Fitting a nanobody to a strand edge on an AMP-binding enzyme domain

The chemical problem at this site is that greasy side chains, charges and exposed backbone all sit close together. A binder has to cover the nonpolar surface while replacing the hydrogen bonds that nearby polar groups would otherwise make with water. The target is an AMP-binding enzyme C-terminal domain-containing protein from Bacteroidota, possibly just one domain of it, and the binder is a nanobody. All structures and outcomes here are computed predictions, not measurements.

Target sequence: MLDRISGLADSLIVNLEKKDGSDIMPLFVVIEDKAIFESISETIKQKLKEECSPRHVPDEIINVAEIPYTLSGKKMEVPVKKALMGLDVSKHMNRDASRNPHAMDVFVELAGKI

Starting nanobody: QVQLVESGGGLVQAGGSLRLSCAASRRTGGIELMAWFRQAPGKEREFVAKIRAAGGATTYGDSVKGRFTISRDNAEYLVYLQMDSLKPEDTAVYYCAASLLPSTLNSPRIFDYWGQGTQVTVSS

Numbering is sequential along each chain, not by an antibody scheme. At the start, the binder's CDR3 runs along the target strand from E60 to N63, beside helix residue F37. The binder's E32 and R52 form salt bridges with target K34 and E38, and its D112 pairs with target K113. Each round makes one edit to the template, meaning the best design so far.

Round 1 makes L105S in CDR3, which is predicted to bind far better. The leucine lies against target E60, I62 and I114, and hydrogen bonds to E60 through its backbone. Serine gives up the isoleucines but stays against E60 and bonds to it with its side chain. A small hydroxyl probably suits that carboxylate better than a hydrocarbon that screens it from water. S105 enters the template.

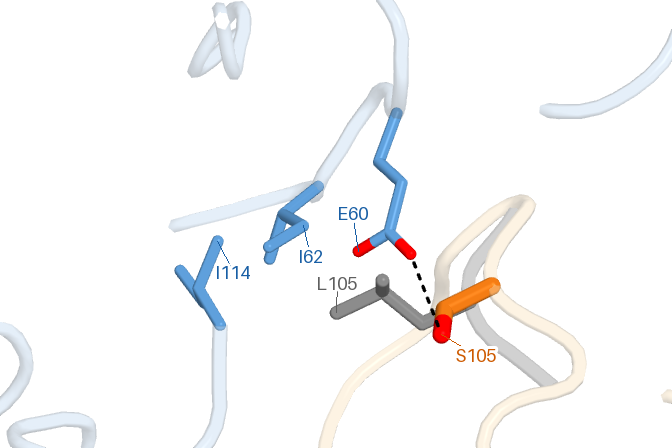
L105S near target E60, I62 and I114, with the old side chain in gray, the new one in orange and target residues in blue. Only one of the repeated predictions is pictured each time, with dashes for its possible hydrogen bonds; the text goes by what most predictions agree on, which may be fewer bonds.

Round 2, L33I in CDR1, is favored by the calculation. Neither side chain touches the target consistently, so direct contacts do not explain the gain. Elsewhere, binder T104 gains a hydrogen bond to target E60, and S105 switches to bonding E60 through its backbone. The effect may be indirect, through how the loops settle. I33 is carried forward.

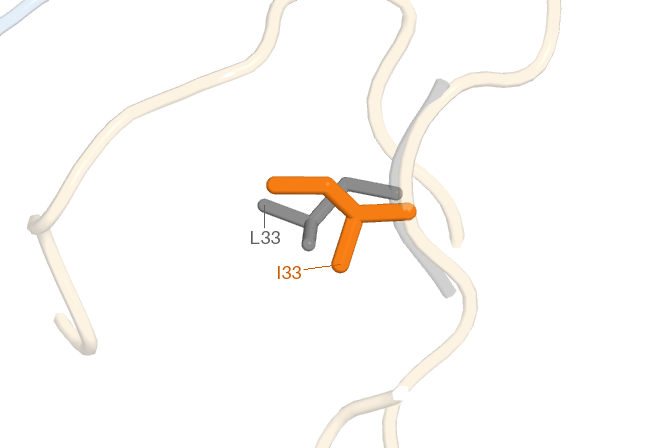
L33I, with no target residue close enough to be drawn.

Round 3 brings P102L in CDR3, and it is predicted to strengthen binding. Proline rests on target F37 and N63, with a backbone-to-backbone hydrogen bond to N63. Leucine preserves all of this and also reaches target K34, plausibly covering the nonpolar stem of the lysine. Other contacts shift too, with binder I110 coming against target K113 and binder A54 leaving target A35. The template now carries S105, I33 and L102.

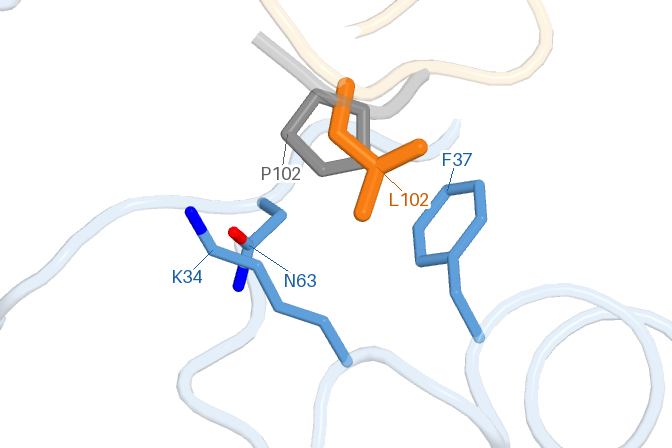
P102L with target K34, F37 and N63.

In round 4, L102I is predicted to be harmless but no improvement. Isoleucine still meets target K34 and F37 and keeps the backbone bond to N63, although it no longer nestles against that residue. Binder I110 also loses touch with target K113. Either branching pattern seems acceptable here, and the template keeps leucine.

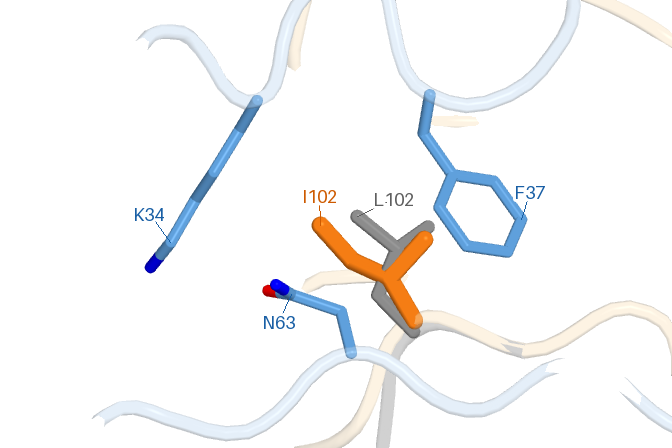
L102I beside target K34, F37 and N63.

Round 5 tries T104I in CDR3, and the calculation disfavors it. Threonine sits against target F37 and I61 and pairs its backbone with I61, while its hydroxyl bonds to E60 and to the I61 backbone. Isoleucine retains the nonpolar contacts and the backbone pairing but has no hydroxyl, and binder S105 changes its hold on E60. The lost polar bonds are the likely cost, so T104 stays.

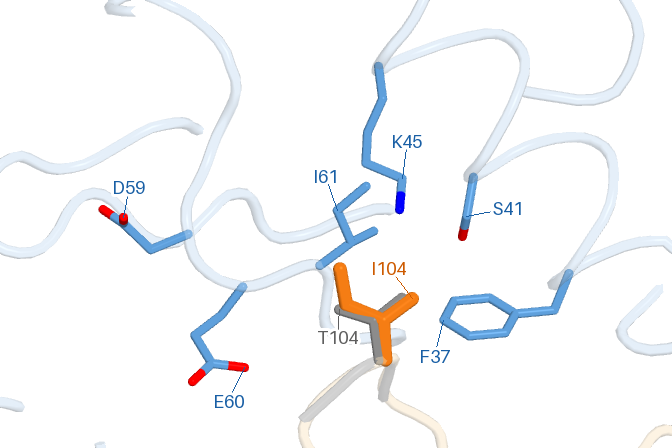
T104I among target residues including F37, E60 and I61.

D112Y, the CDR3 edit in round 6, is predicted to bind worse. The aspartate's salt bridge with target K113 gives way to a tyrosine simply leaning on the lysine. Binder T104 also loses its bond to target E60, and S105 trades its backbone bond for a side-chain one. An aromatic ring appears to be a poor substitute for the charge pair, though the changes at E60 may contribute. The edit is dropped.

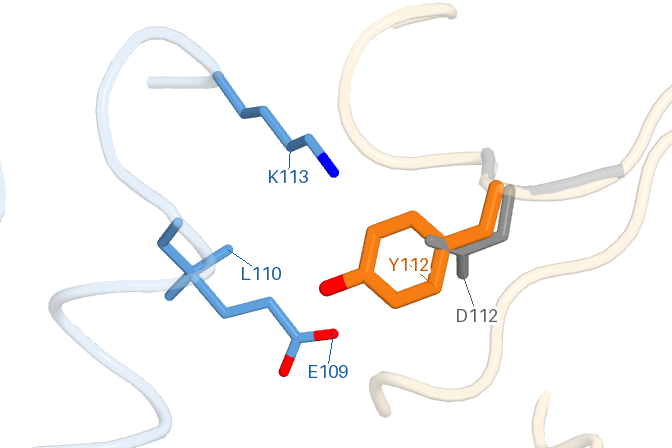
D112Y near target E109, L110 and K113.

Round 7 makes T104R, which is predicted to weaken binding sharply. Arginine keeps the contacts with target F37 and I61, extends to S41 and forms a salt bridge with E42. It also brings its positive charge close to target K45 and gives up the threonine's hydroxyl bonds. The new salt bridge evidently cannot pay for those changes, and the template is unchanged.

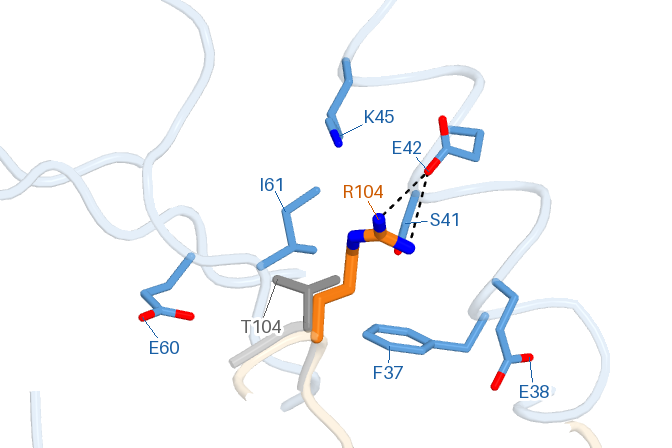
T104R with target F37, S41, E42, K45, E60 and I61.

For round 8, L101P in CDR3 is predicted to leave binding about the same. Leucine touches target I62 and L110, whereas proline touches only L110. This suggests that the contact between binder position 101 and I62 is dispensable, or that a stiffer loop makes up for it. With nothing gained, L101 remains.

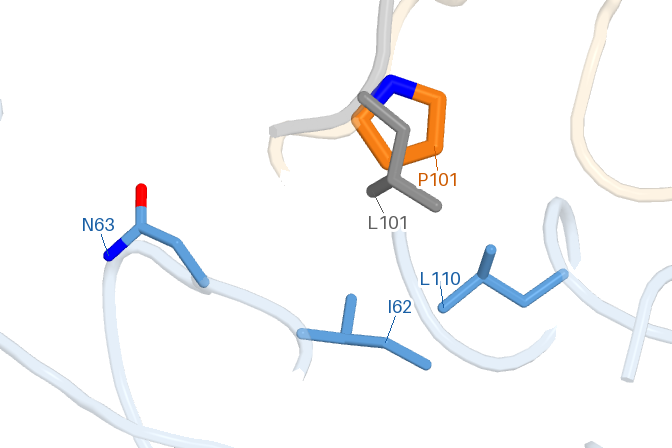
L101P next to target I62, N63 and L110.

Round 9, S103W in CDR3, is predicted to be harmful. Serine lies against target I62 alone. Tryptophan spreads across target E60, I62, L110, K113 and I114 and hydrogen bonds to E60, while binder R109 gains a salt bridge to that glutamate. However, binder T104 and S105 lose their hydrogen bonds to E60, and L101 leaves I62. The big ring probably enlarges the interface at the expense of the fit along the strand. Serine is retained.

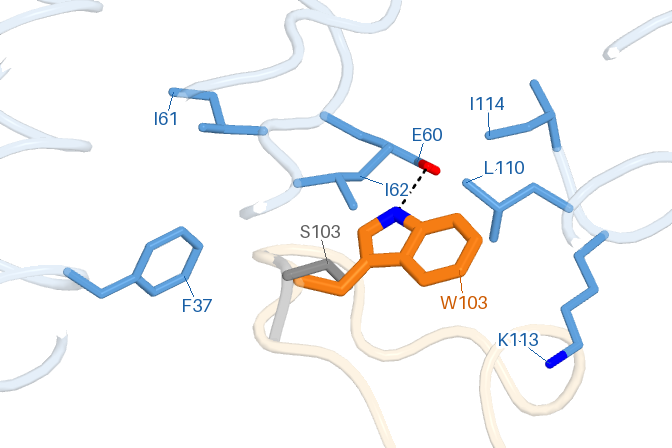
S103W among target E60, I62, L110, K113 and I114.

Round 10 makes S103P, and the calculation strongly disfavors it. Where serine sits firmly against target I62, proline only grazes F37 and E60 through I62. Binder R52 and A57 also lose their close fit against target E38. Proline restricts the backbone between positions 102 and 104, which both pair with the target strand, so it may strain the loop in a sensitive place. It is not kept.

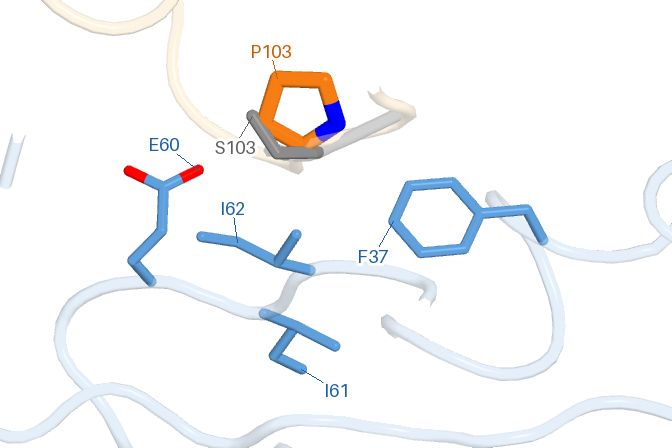
S103P near target F37, E60, I61 and I62.

With L102F in round 11, the design is predicted to bind far worse. Phenylalanine keeps target K34, F37 and the backbone bond to N63, but loses the snug contact with N63, and binder I110 leaves target K113. Isoleucine shows those same losses without a penalty. What differs is that binder R52 no longer lies against target E38, hinting that the rigid ring crowds its surroundings. L102 stays.

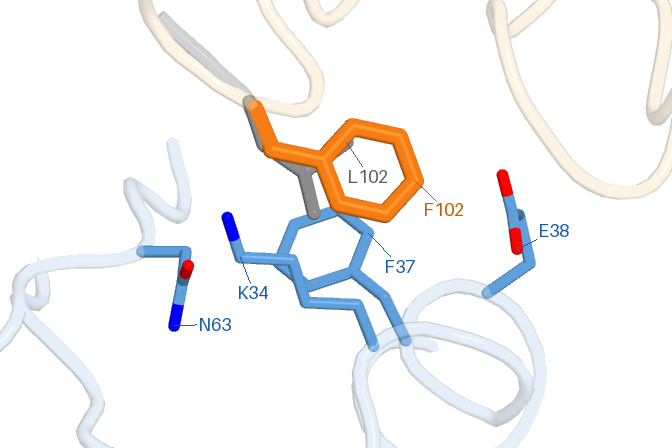
L102F with target K34, F37, E38 and N63.

Round 12 tests T104V, which is predicted to weaken binding. Valine is nearly the shape of threonine, with a methyl replacing the hydroxyl. It touches target F37, E60 and I61 and keeps the backbone pairing, but the side-chain hydrogen bonds vanish and binder S105 loses its hold on E60. With size hardly changed, this is the cleanest evidence that the hydroxyl matters. The template keeps threonine.

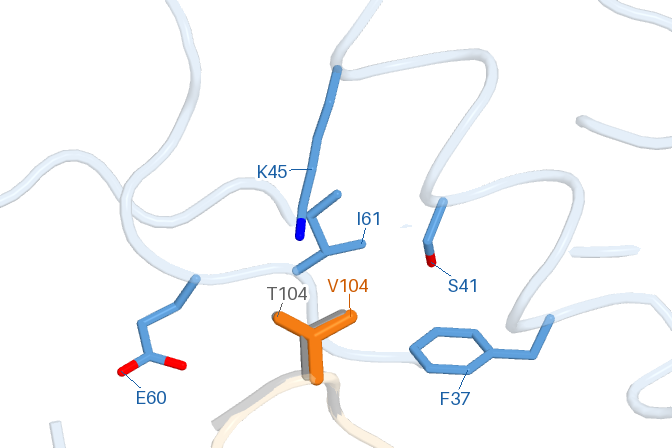
T104V near target F37, E60 and I61.

In round 13, T104Q is predicted to be very harmful. Glutamine meets target F37, S41 and I61 and still pairs through its backbone, but it reproduces neither hydroxyl bond, and binder S105 loses its backbone bond to E60. Polarity alone seems insufficient. Both long replacements, glutamine and arginine, reach S41 and fare worse than the compact nonpolar ones, so length probably adds a cost. T104 is kept.

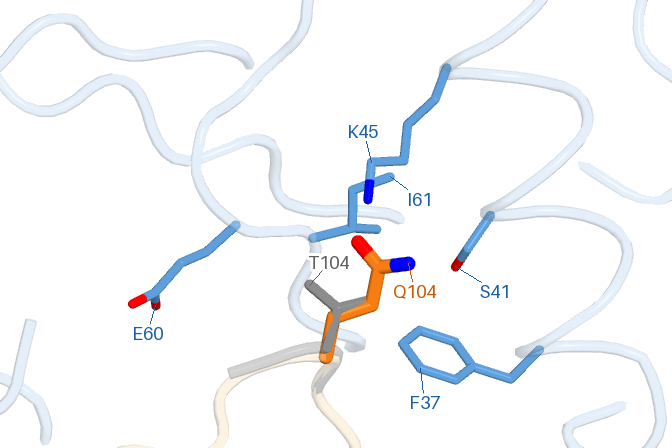
T104Q beside target F37, S41, E60 and I61.

Round 14 introduces L102K, which is strongly disfavored by the calculation. The lysine holds on to target F37 and N63 but loses leucine's contact with target K34. That residue also loses its salt bridge with binder E32 and its backbone hydrogen bond with binder R52. A new positive charge plausibly repels K34 and disrupts the contacts around it. The edit is discarded.

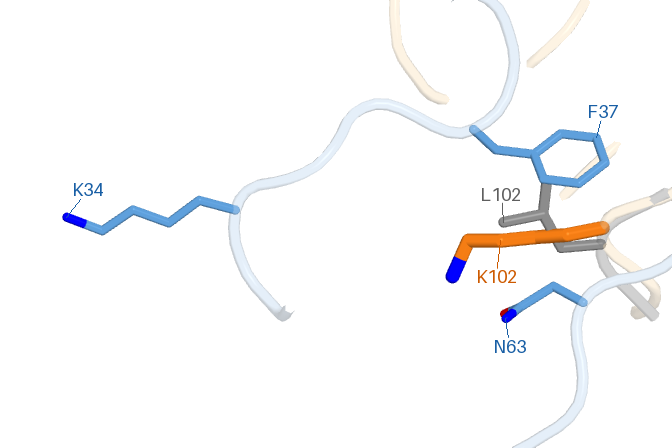
L102K with target K34, F37 and N63.

I110G in CDR3, tried in round 15, is predicted to bind worse. The binder's isoleucine rests on target K113, which glycine hardly reaches. Binder T104 loses its bond to target E60, and S105 switches from a backbone bond to a side-chain one. Since the K113 contact disappears harmlessly with L102I, a looser CDR3 may be the better explanation. I110 remains.

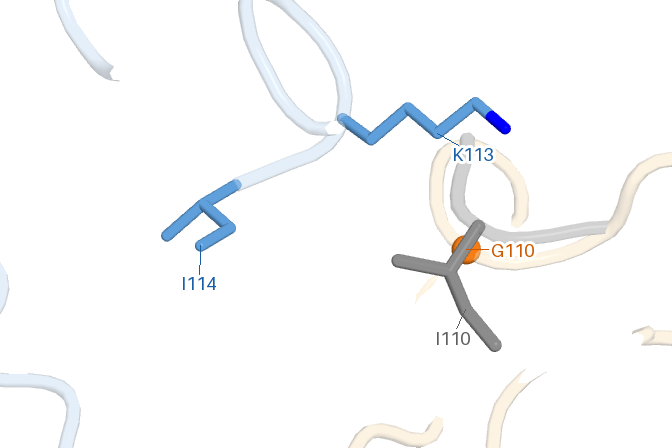
I110G near target K113 and I114.

Round 16 makes S103M, and the calculation disfavors it. Methionine touches only target I62, just as serine does. Binder L101 moves from I62 to target V106, and binder I110 leaves target K113. The extra length seems to shift the neighbors without gaining a partner, though these small changes do not fully explain the result. The template is unchanged.

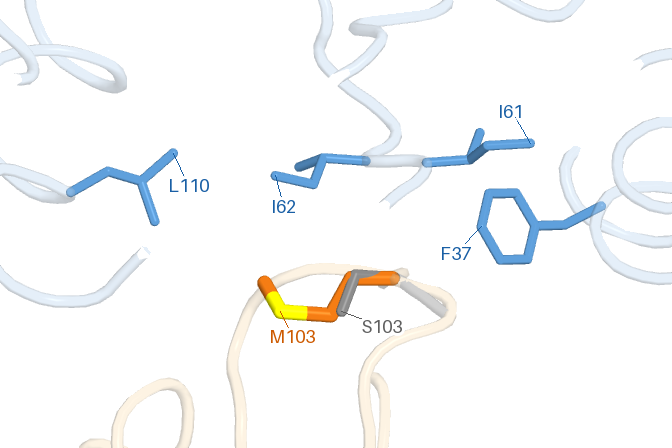
S103M among target F37, I61, I62 and L110.

In round 17, S103V is predicted to weaken binding. Valine keeps serine's contact with target I62, but binder L101 loses its own, and the hydrogen bonds from binder T104 and S105 to target E60 disappear. Even modest bulk appears to unsettle this stretch, consistent with every larger residue tried here faring worse. S103 stays.

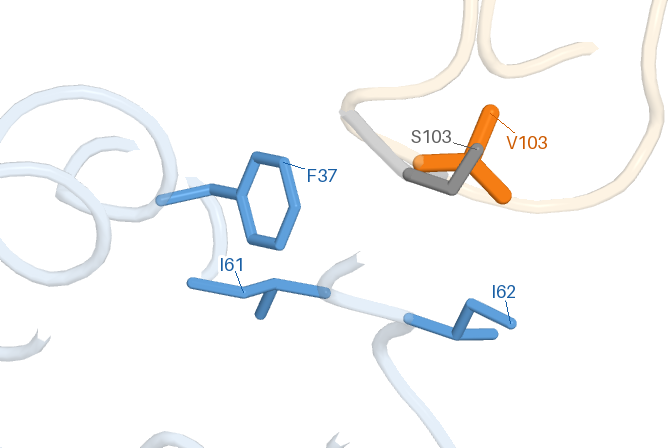
S103V next to target F37, I61 and I62.

Round 18, R109A in CDR3, is predicted to be harmless, with no real gain. In the template, the arginine lies against target K113 and puts its charge near the like charge of target K18. Alanine removes that pairing and still touches K113. Neither the long side chain nor the possible repulsion seems to matter much, and R109 is left in place.

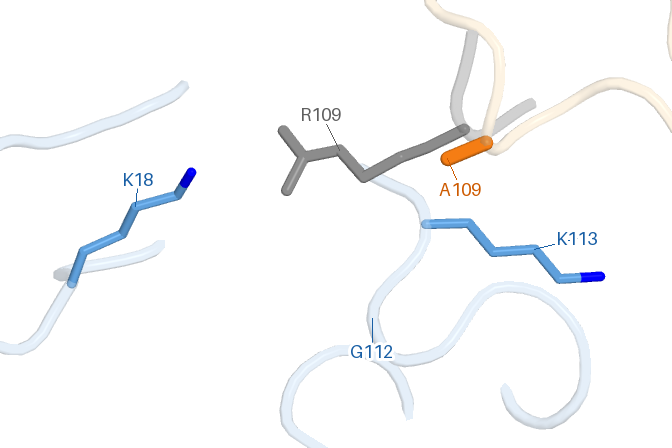
R109A with target K18, G112 and K113.

The best design overall is the template from round 3, combining L33I, P102L and L105S. It is predicted to bind far better than the starting nanobody, and its interface is modelled with confidence.

Final nanobody: QVQLVESGGGLVQAGGSLRLSCAASRRTGGIEIMAWFRQAPGKEREFVAKIRAAGGATTYGDSVKGRFTISRDNAEYLVYLQMDSLKPEDTAVYYCAASLLLSTSNSPRIFDYWGQGTQVTVSS

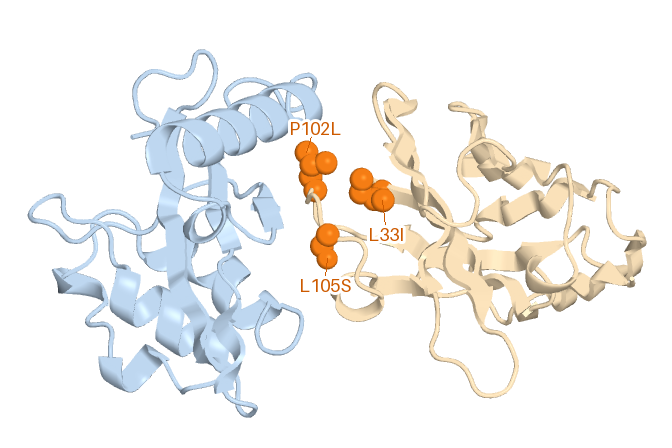
The whole final complex, with the target in pale blue, the binder in pale orange and the side chains that differ from the start as orange spheres.

For this target, the predictions favor a CDR3 that pairs its backbone with target I61 and N63 and carries modestly sized side chains. Binder position 102 wants a branched aliphatic residue, leucine or isoleucine, against target K34 and F37. Position 103 does best as a small serine over target I62. Position 104 wants threonine, which touches target F37 while its hydroxyl bonds to E60 and the I61 backbone. At position 105, serine is strongly preferred to leucine beside target E60.

Around that core, the predictions favor keeping binder D112 opposite target K113, and isoleucine at binder positions 33 and 110. The salt bridges from binder E32 and R52 to target K34 and E38 persist in the best design, though neither binder residue is edited directly. Binder positions 101 and 109 tolerate the smaller residues tried. The changes to avoid are phenylalanine or a positive charge at 102, proline or added bulk at 103, and a long or hydroxyl-free side chain at 104. Extra contacts appear to be a poor trade when they cost the short hydrogen bonds along the strand.